Student: The target is Enhancer of rudimentary homolog, a small conserved protein, here from Bilateria. Its site combines several helices with a strand and the loop leading into it, and the binder is a nanobody.

Target sequence: QSHTILLVQPTKRPEGRTYADYESVNECMEGVCKMYEEHLKRMNPNSPSITYDISQLFDFIDDLADLSCLVYRADTQTYQPYNKDWIKEKIYVLLRRQAQQAGK

Starting nanobody: EVQLVESGGGLVQPGGSLRLSCAASGFNFKHALLYWVRQAPGKGLEWVATIISGGSNKYYVDSVKGRFTISRDNAKKSLYLQMNSLRAEDTAVYYCARLVISFHTDDGSSGNLDYRGQGTLVTVSS

How should I read the results?

Tutor: Every structure and outcome here is a computer prediction, and none is a laboratory measurement. Residues are numbered sequentially along each chain, without an antibody numbering scheme. Each mutant is built from the best design so far, the baseline, and compared with it.

Student: What does V100W do in the binder's CDR3 loop?

Tutor: The predicted effect is negative. Val100 rests against Thr51 on the target's strand, whereas the tryptophan mutant cannot be placed reliably on the target. The indole is probably too bulky for a spot that fits valine.

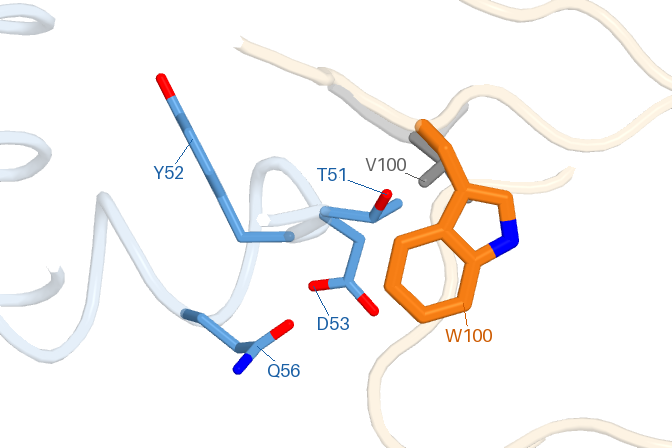
V100W beside target Thr51, Tyr52 and Asp53, with the old side chain gray, the new one orange and target residues blue. In every panel, a dashed line is a polar contact in that particular model; the discussion ignores those that don't recur across predictions.

Student: What about R98K+H104M, both in CDR3?

Tutor: This pair is neutral in the prediction, so the baseline stays. Lys98 keeps the salt bridge that Arg98 makes with target Asp53, suggesting that either positive side chain serves. Binder position 104 only grazes target Pro48 and Ser49, whether it is histidine or methionine.

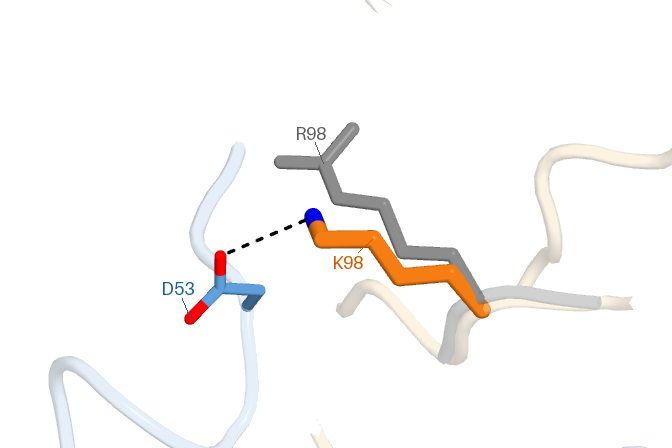
R98K next to target Asp53.

Student: And I52L+N112Y, in CDR2 and CDR3?

Tutor: Their predicted effect is strongly negative. Binder Ile52 just brushes target Phe58, while Asn112 engages a target helix, hydrogen bonding to Gln98 and the Leu95 backbone and touching Ala99. The mutant has no dependable pose. Losing those bonds could be the cause, but this pair alone cannot separate the swaps.

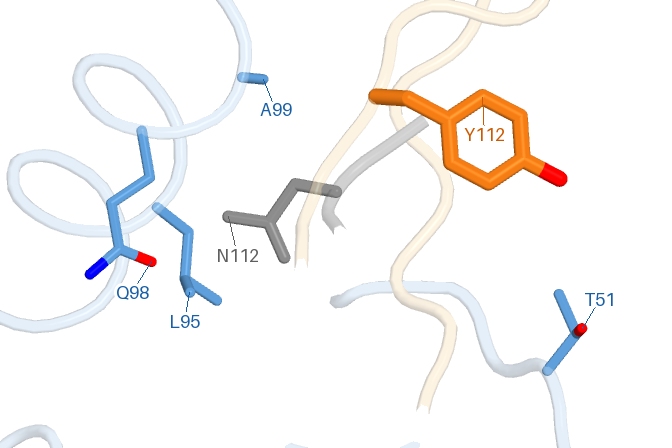
N112Y with target Thr51, Leu95, Gln98 and Ala99.

Student: How does T105W fare in CDR3?

Tutor: It has a large negative predicted effect. Thr105 nestles against target Lys41 and the stretch from Pro48 to Ile50, hydrogen bonding to Lys41 and the backbones of Ser47 and Pro48. With tryptophan the docking becomes uncertain, probably because this turn has room only for something small.

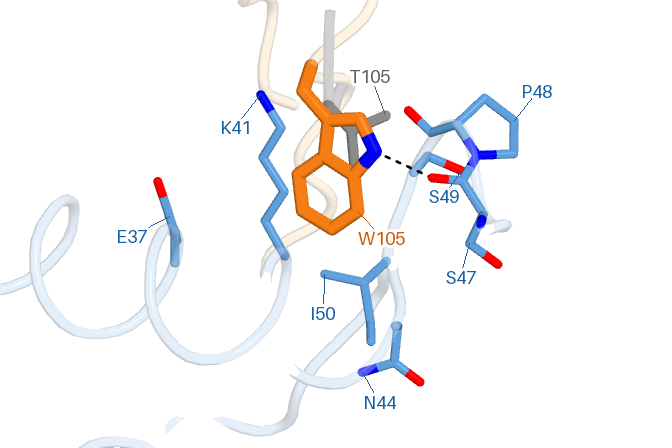
T105W near target Lys41, Ser47, Pro48 and Ile50.

Student: What happens with F103M in the same loop?

Tutor: The prediction is negative. Phe103 lies between a target helix, at Glu37, Leu40 and Lys41, and the target strand, at Ile50 and Tyr52, and pairs its backbone with Ile50. The mutant yields no trustworthy complex. Methionine is hydrophobic too, but presumably fills that space less well than a flat, rigid ring.

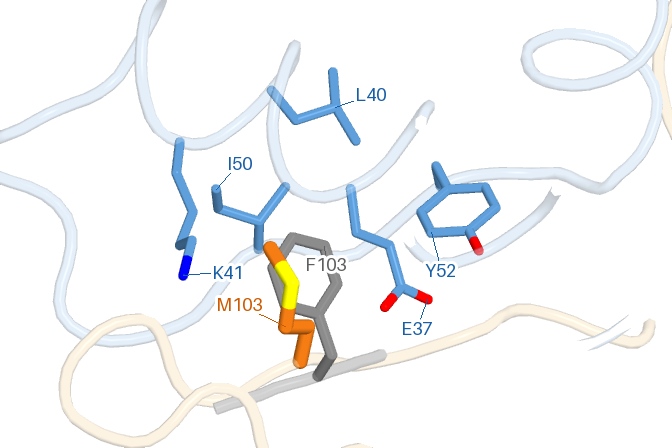
F103M among target Glu37, Leu40, Lys41, Ile50 and Tyr52.

Student: And the CDR3 pair I101S+H104D?

Tutor: Together they have a sharply negative predicted effect. Ile101 pairs its backbone with target Tyr52 and sets its side chain against Tyr52, Ile54 and Leu95. The mutant's placement is unresolved. Serine would leave that hydrophobic patch poorly covered, a likelier cause than the change at peripheral His104, though the new charge may contribute.

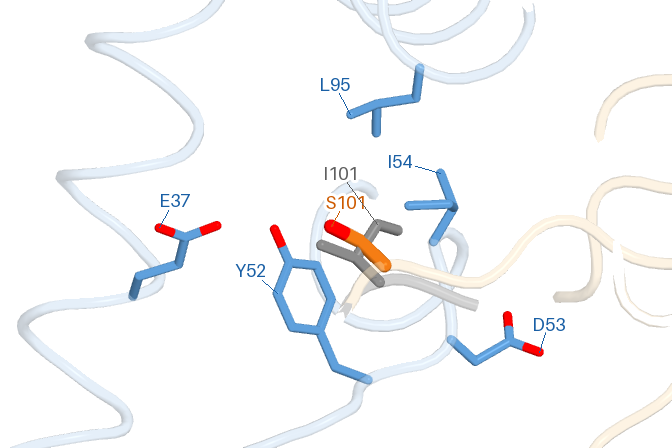
I101S facing target Tyr52, Ile54 and Leu95.

Student: What does N112Y do alone?

Tutor: The predicted effect is again strongly negative, so this swap does harm without I52L. No reliable pose remains. Tyrosine probably cannot reproduce the short amide's bonds to target Leu95 and Gln98, and may crowd the helix.

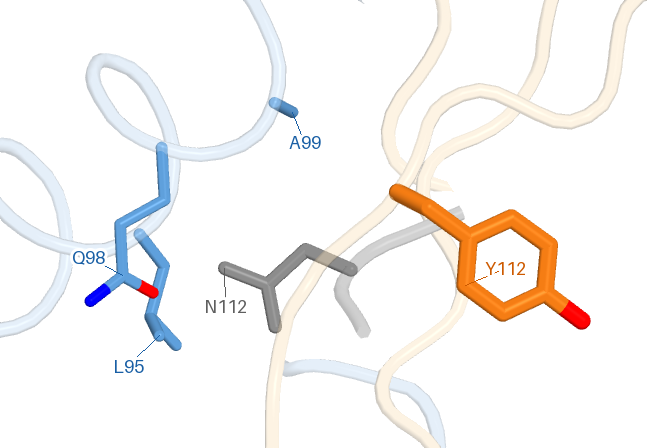
N112Y beside target Leu95, Gln98 and Ala99.

Student: What about G108W in CDR3?

Tutor: Its predicted effect is heavily negative. The Gly108 backbone hydrogen bonds to target Lys34, while the mutant finds no settled position. Tryptophan may collide with that helix or prevent a bend that glycine allows.

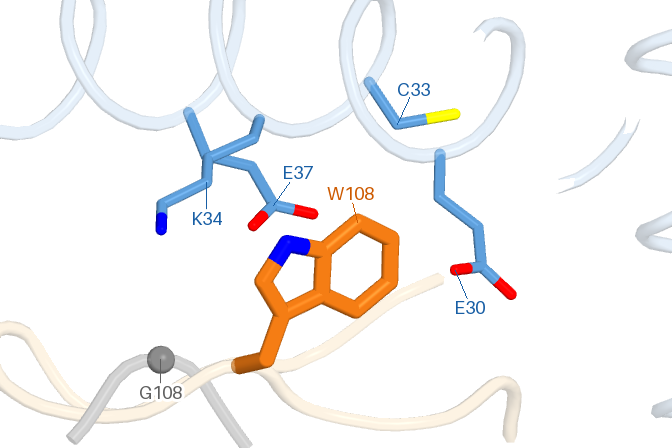
G108W near target Glu30, Cys33, Lys34 and Glu37.

Student: Back at binder position 103, what does F103S give?

Tutor: A strongly negative predicted effect, larger than with methionine. The complex is again uncertain, and serine offers almost nothing to replace the ring against target Leu40, Ile50 and Tyr52. The order of phenylalanine, methionine, then serine suggests that both hydrophobic bulk and shape matter.

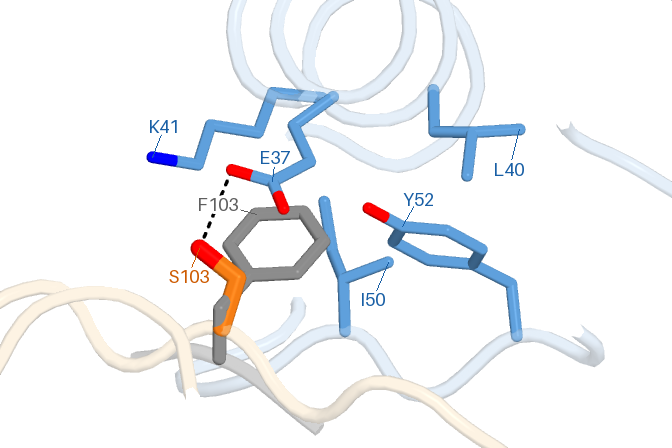
F103S among target Leu40, Lys41, Ile50 and Tyr52.

Student: How about H31D+S102Q, in CDR1 and CDR3?

Tutor: The predicted effect is positive, and this mutant becomes the baseline. Asp31 keeps the backbone hydrogen bond from His31 to target Ser55. Gln102 still touches target Thr51 but lacks serine's hydrogen bond to it. Elsewhere, binder Phe103 and Thr105 lose contact with target Lys41 and Ser49 respectively, and Asn112 loses its bond to target Gln98. These contacts don't explain the gain, and neither swap can be credited alone.

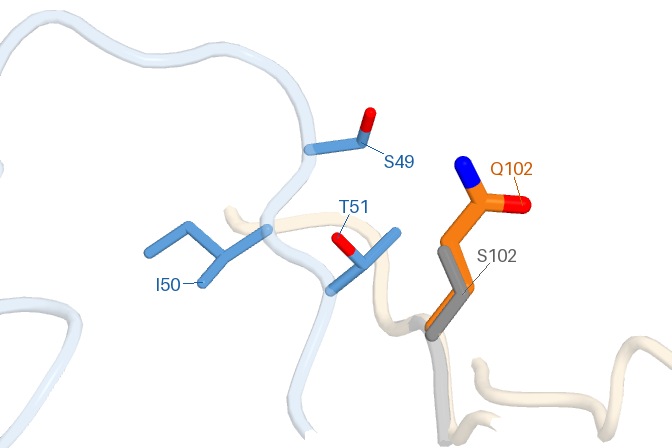
S102Q alongside target Ser49, Ile50 and Thr51.

Student: With those two carried forward, what does S109R do?

Tutor: The predicted effect is negative, by a wide margin. Ser109 in CDR3 has no consistent target contact, yet the arginine mutant cannot be docked with confidence. No lost contact accounts for this; a long, charged side chain might disturb the loop or crowd the target.

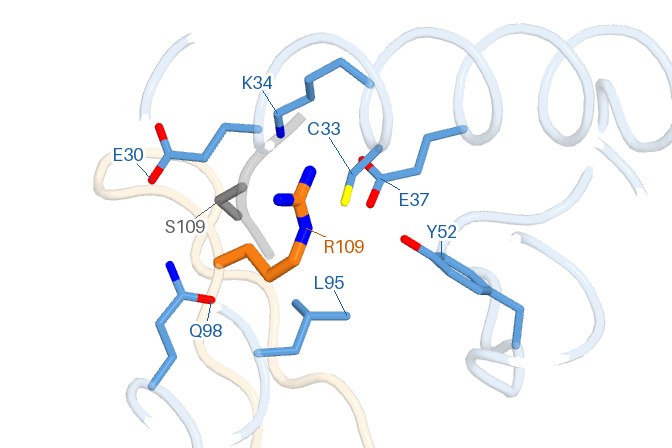
S109R laid onto the earlier design's pose, near target Lys34, Glu37, Tyr52 and Gln98.

Student: And I52F+T105V?

Tutor: That combination comes out negative in the prediction. In this baseline, binder Ile52 touches target Ile54, Ser55, Phe58 and Tyr92. Phe52 reaches only Tyr92, which binder Tyr59 no longer contacts. Val105 keeps threonine's packing but makes fewer hydrogen bonds. Either swap could be responsible.

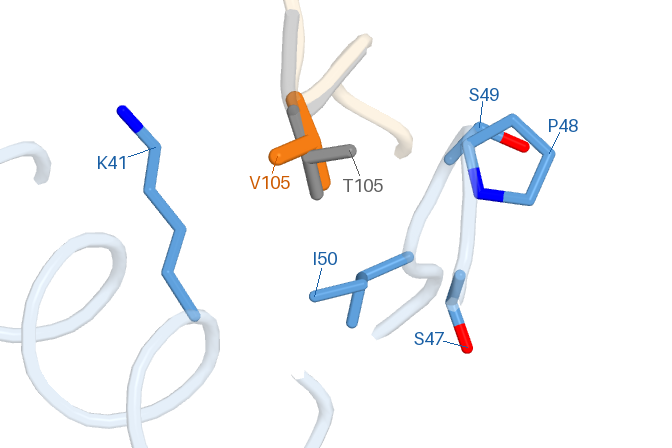
T105V with target Lys41, Ser47, Pro48 and Ile50.

Student: What does I52M do by itself?

Tutor: It has a negative predicted effect. Of isoleucine's target partners, Met52 retains only Phe58. Binder Trp47 gains a hydrogen bond to target Tyr92 and binder Phe103 regains target Lys41, but these apparently don't compensate. A compact, branched side chain seems to fit this patch better.

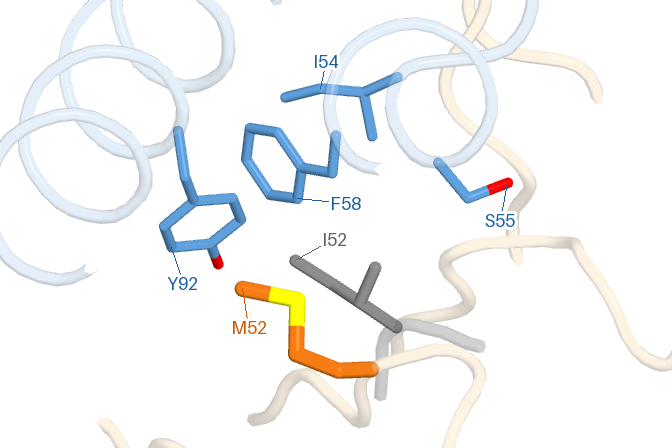
I52M among target Ile54, Ser55, Phe58 and Tyr92.

Student: And T105V by itself?

Tutor: Here too the predicted effect is negative. Valine has nearly threonine's shape, and still sits against target Lys41, Pro48 and Ile50, pairing its backbone with Pro48. However, the hydroxyl's bonds to the target's Ser47 and Pro48 backbones vanish, as does the backbone bond to Lys41. Despite added packing from binder Gln102 and Phe103, the design falls behind, which suggests that the hydroxyl matters as well as size.

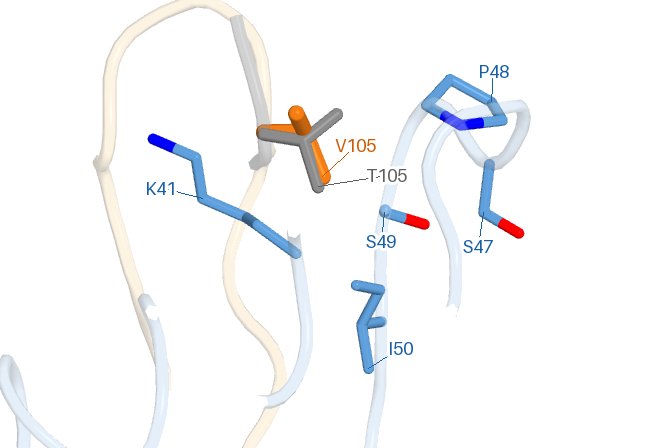
T105V beside target Lys41 and the stretch from Ser47 to Ile50.

Student: What happens with F29S in CDR1?

Tutor: The predicted effect is strongly positive, and the swap joins the baseline. Phe29 makes no lasting target contact, whereas Ser29 lies against target Ser55. Binder Phe27 now meets target Asp53, and binder Lys30 touches target Asp59 and bonds to it through its own backbone. Binder Ile52 and Tyr59 lose contact with target Phe58 and Tyr92 respectively. Removing the ring plausibly lets CDR1 settle closer to this polar surface.

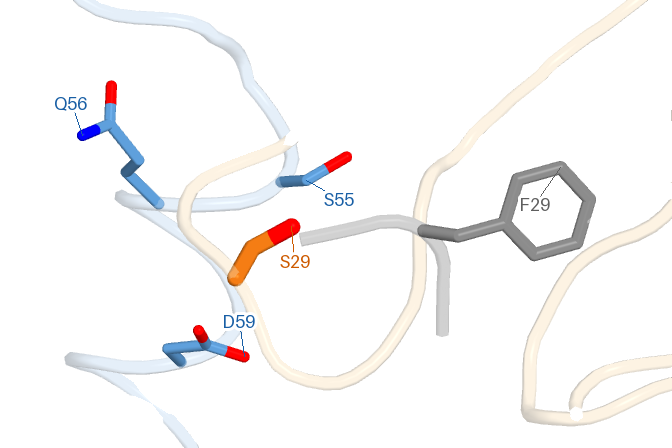
F29S with the old binder laid onto the new pose, near target Ser55, Gln56 and Asp59.

Student: On that baseline, what does N112F do?

Tutor: Its predicted effect is negative, so it is not kept. Asn112 here bonds to both target Gln98 and the Leu95 backbone. Phe112 lies against those residues and Ala99 without either bond. Binder Gln102 gains a contact with target Thr51, while binder Phe27, Tyr35 and Leu99 lose some packing. As with tyrosine, a ring seems a poor substitute for the amide.

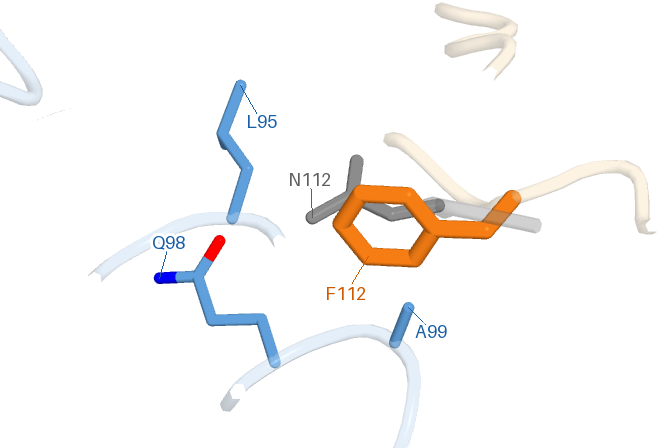
N112F against target Leu95, Gln98 and Ala99.

Student: Which design is best overall?

Tutor: The one carrying F29S+H31D+S102Q, which is predicted to be far better than the start and has a confidently modelled interface.

Final sequence: EVQLVESGGGLVQPGGSLRLSCAASGFNSKDALLYWVRQAPGKGLEWVATIISGGSNKYYVDSVKGRFTISRDNAKKSLYLQMNSLRAEDTAVYYCARLVIQFHTDDGSSGNLDYRGQGTLVTVSS

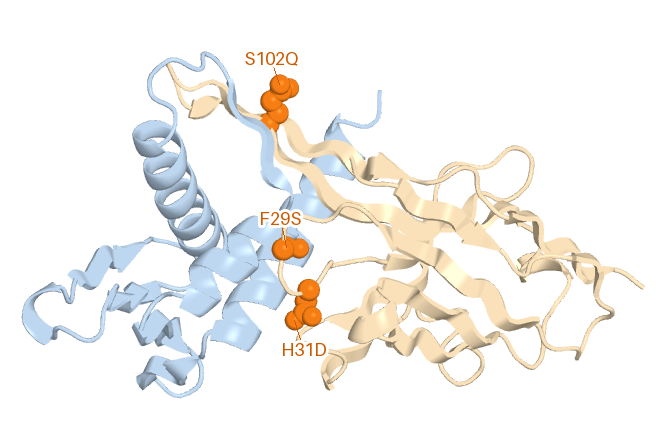
The whole final complex, with the target pale blue, the binder pale orange and the side chains changed by F29S+H31D+S102Q as orange spheres.

Student: So what does this target want from a binder?

Tutor: The predictions favor a CDR3 that pairs backbone to backbone along the target, with binder Leu99, Ile101 and Phe103 meeting target Ile54, Tyr52 and Ile50. Within that loop, they favor an aromatic ring at 103, a small hydroxyl side chain at 105, a short amide at 112 and probably a hydrophobic residue at 101. Either arginine or lysine at 98 can pair with target Asp53.

Outside CDR3, they prefer branched isoleucine at binder position 52, near target Tyr92, and small, polar serine at 29, near target Ser55. Binder Asp31 and Gln102 are supported only as a pair. The predictions argue against large rings at binder positions 100, 105, 108 and 112, against arginine at 109, and against trading the hydrogen bonds of Thr105 or Asn112 for hydrophobic contact.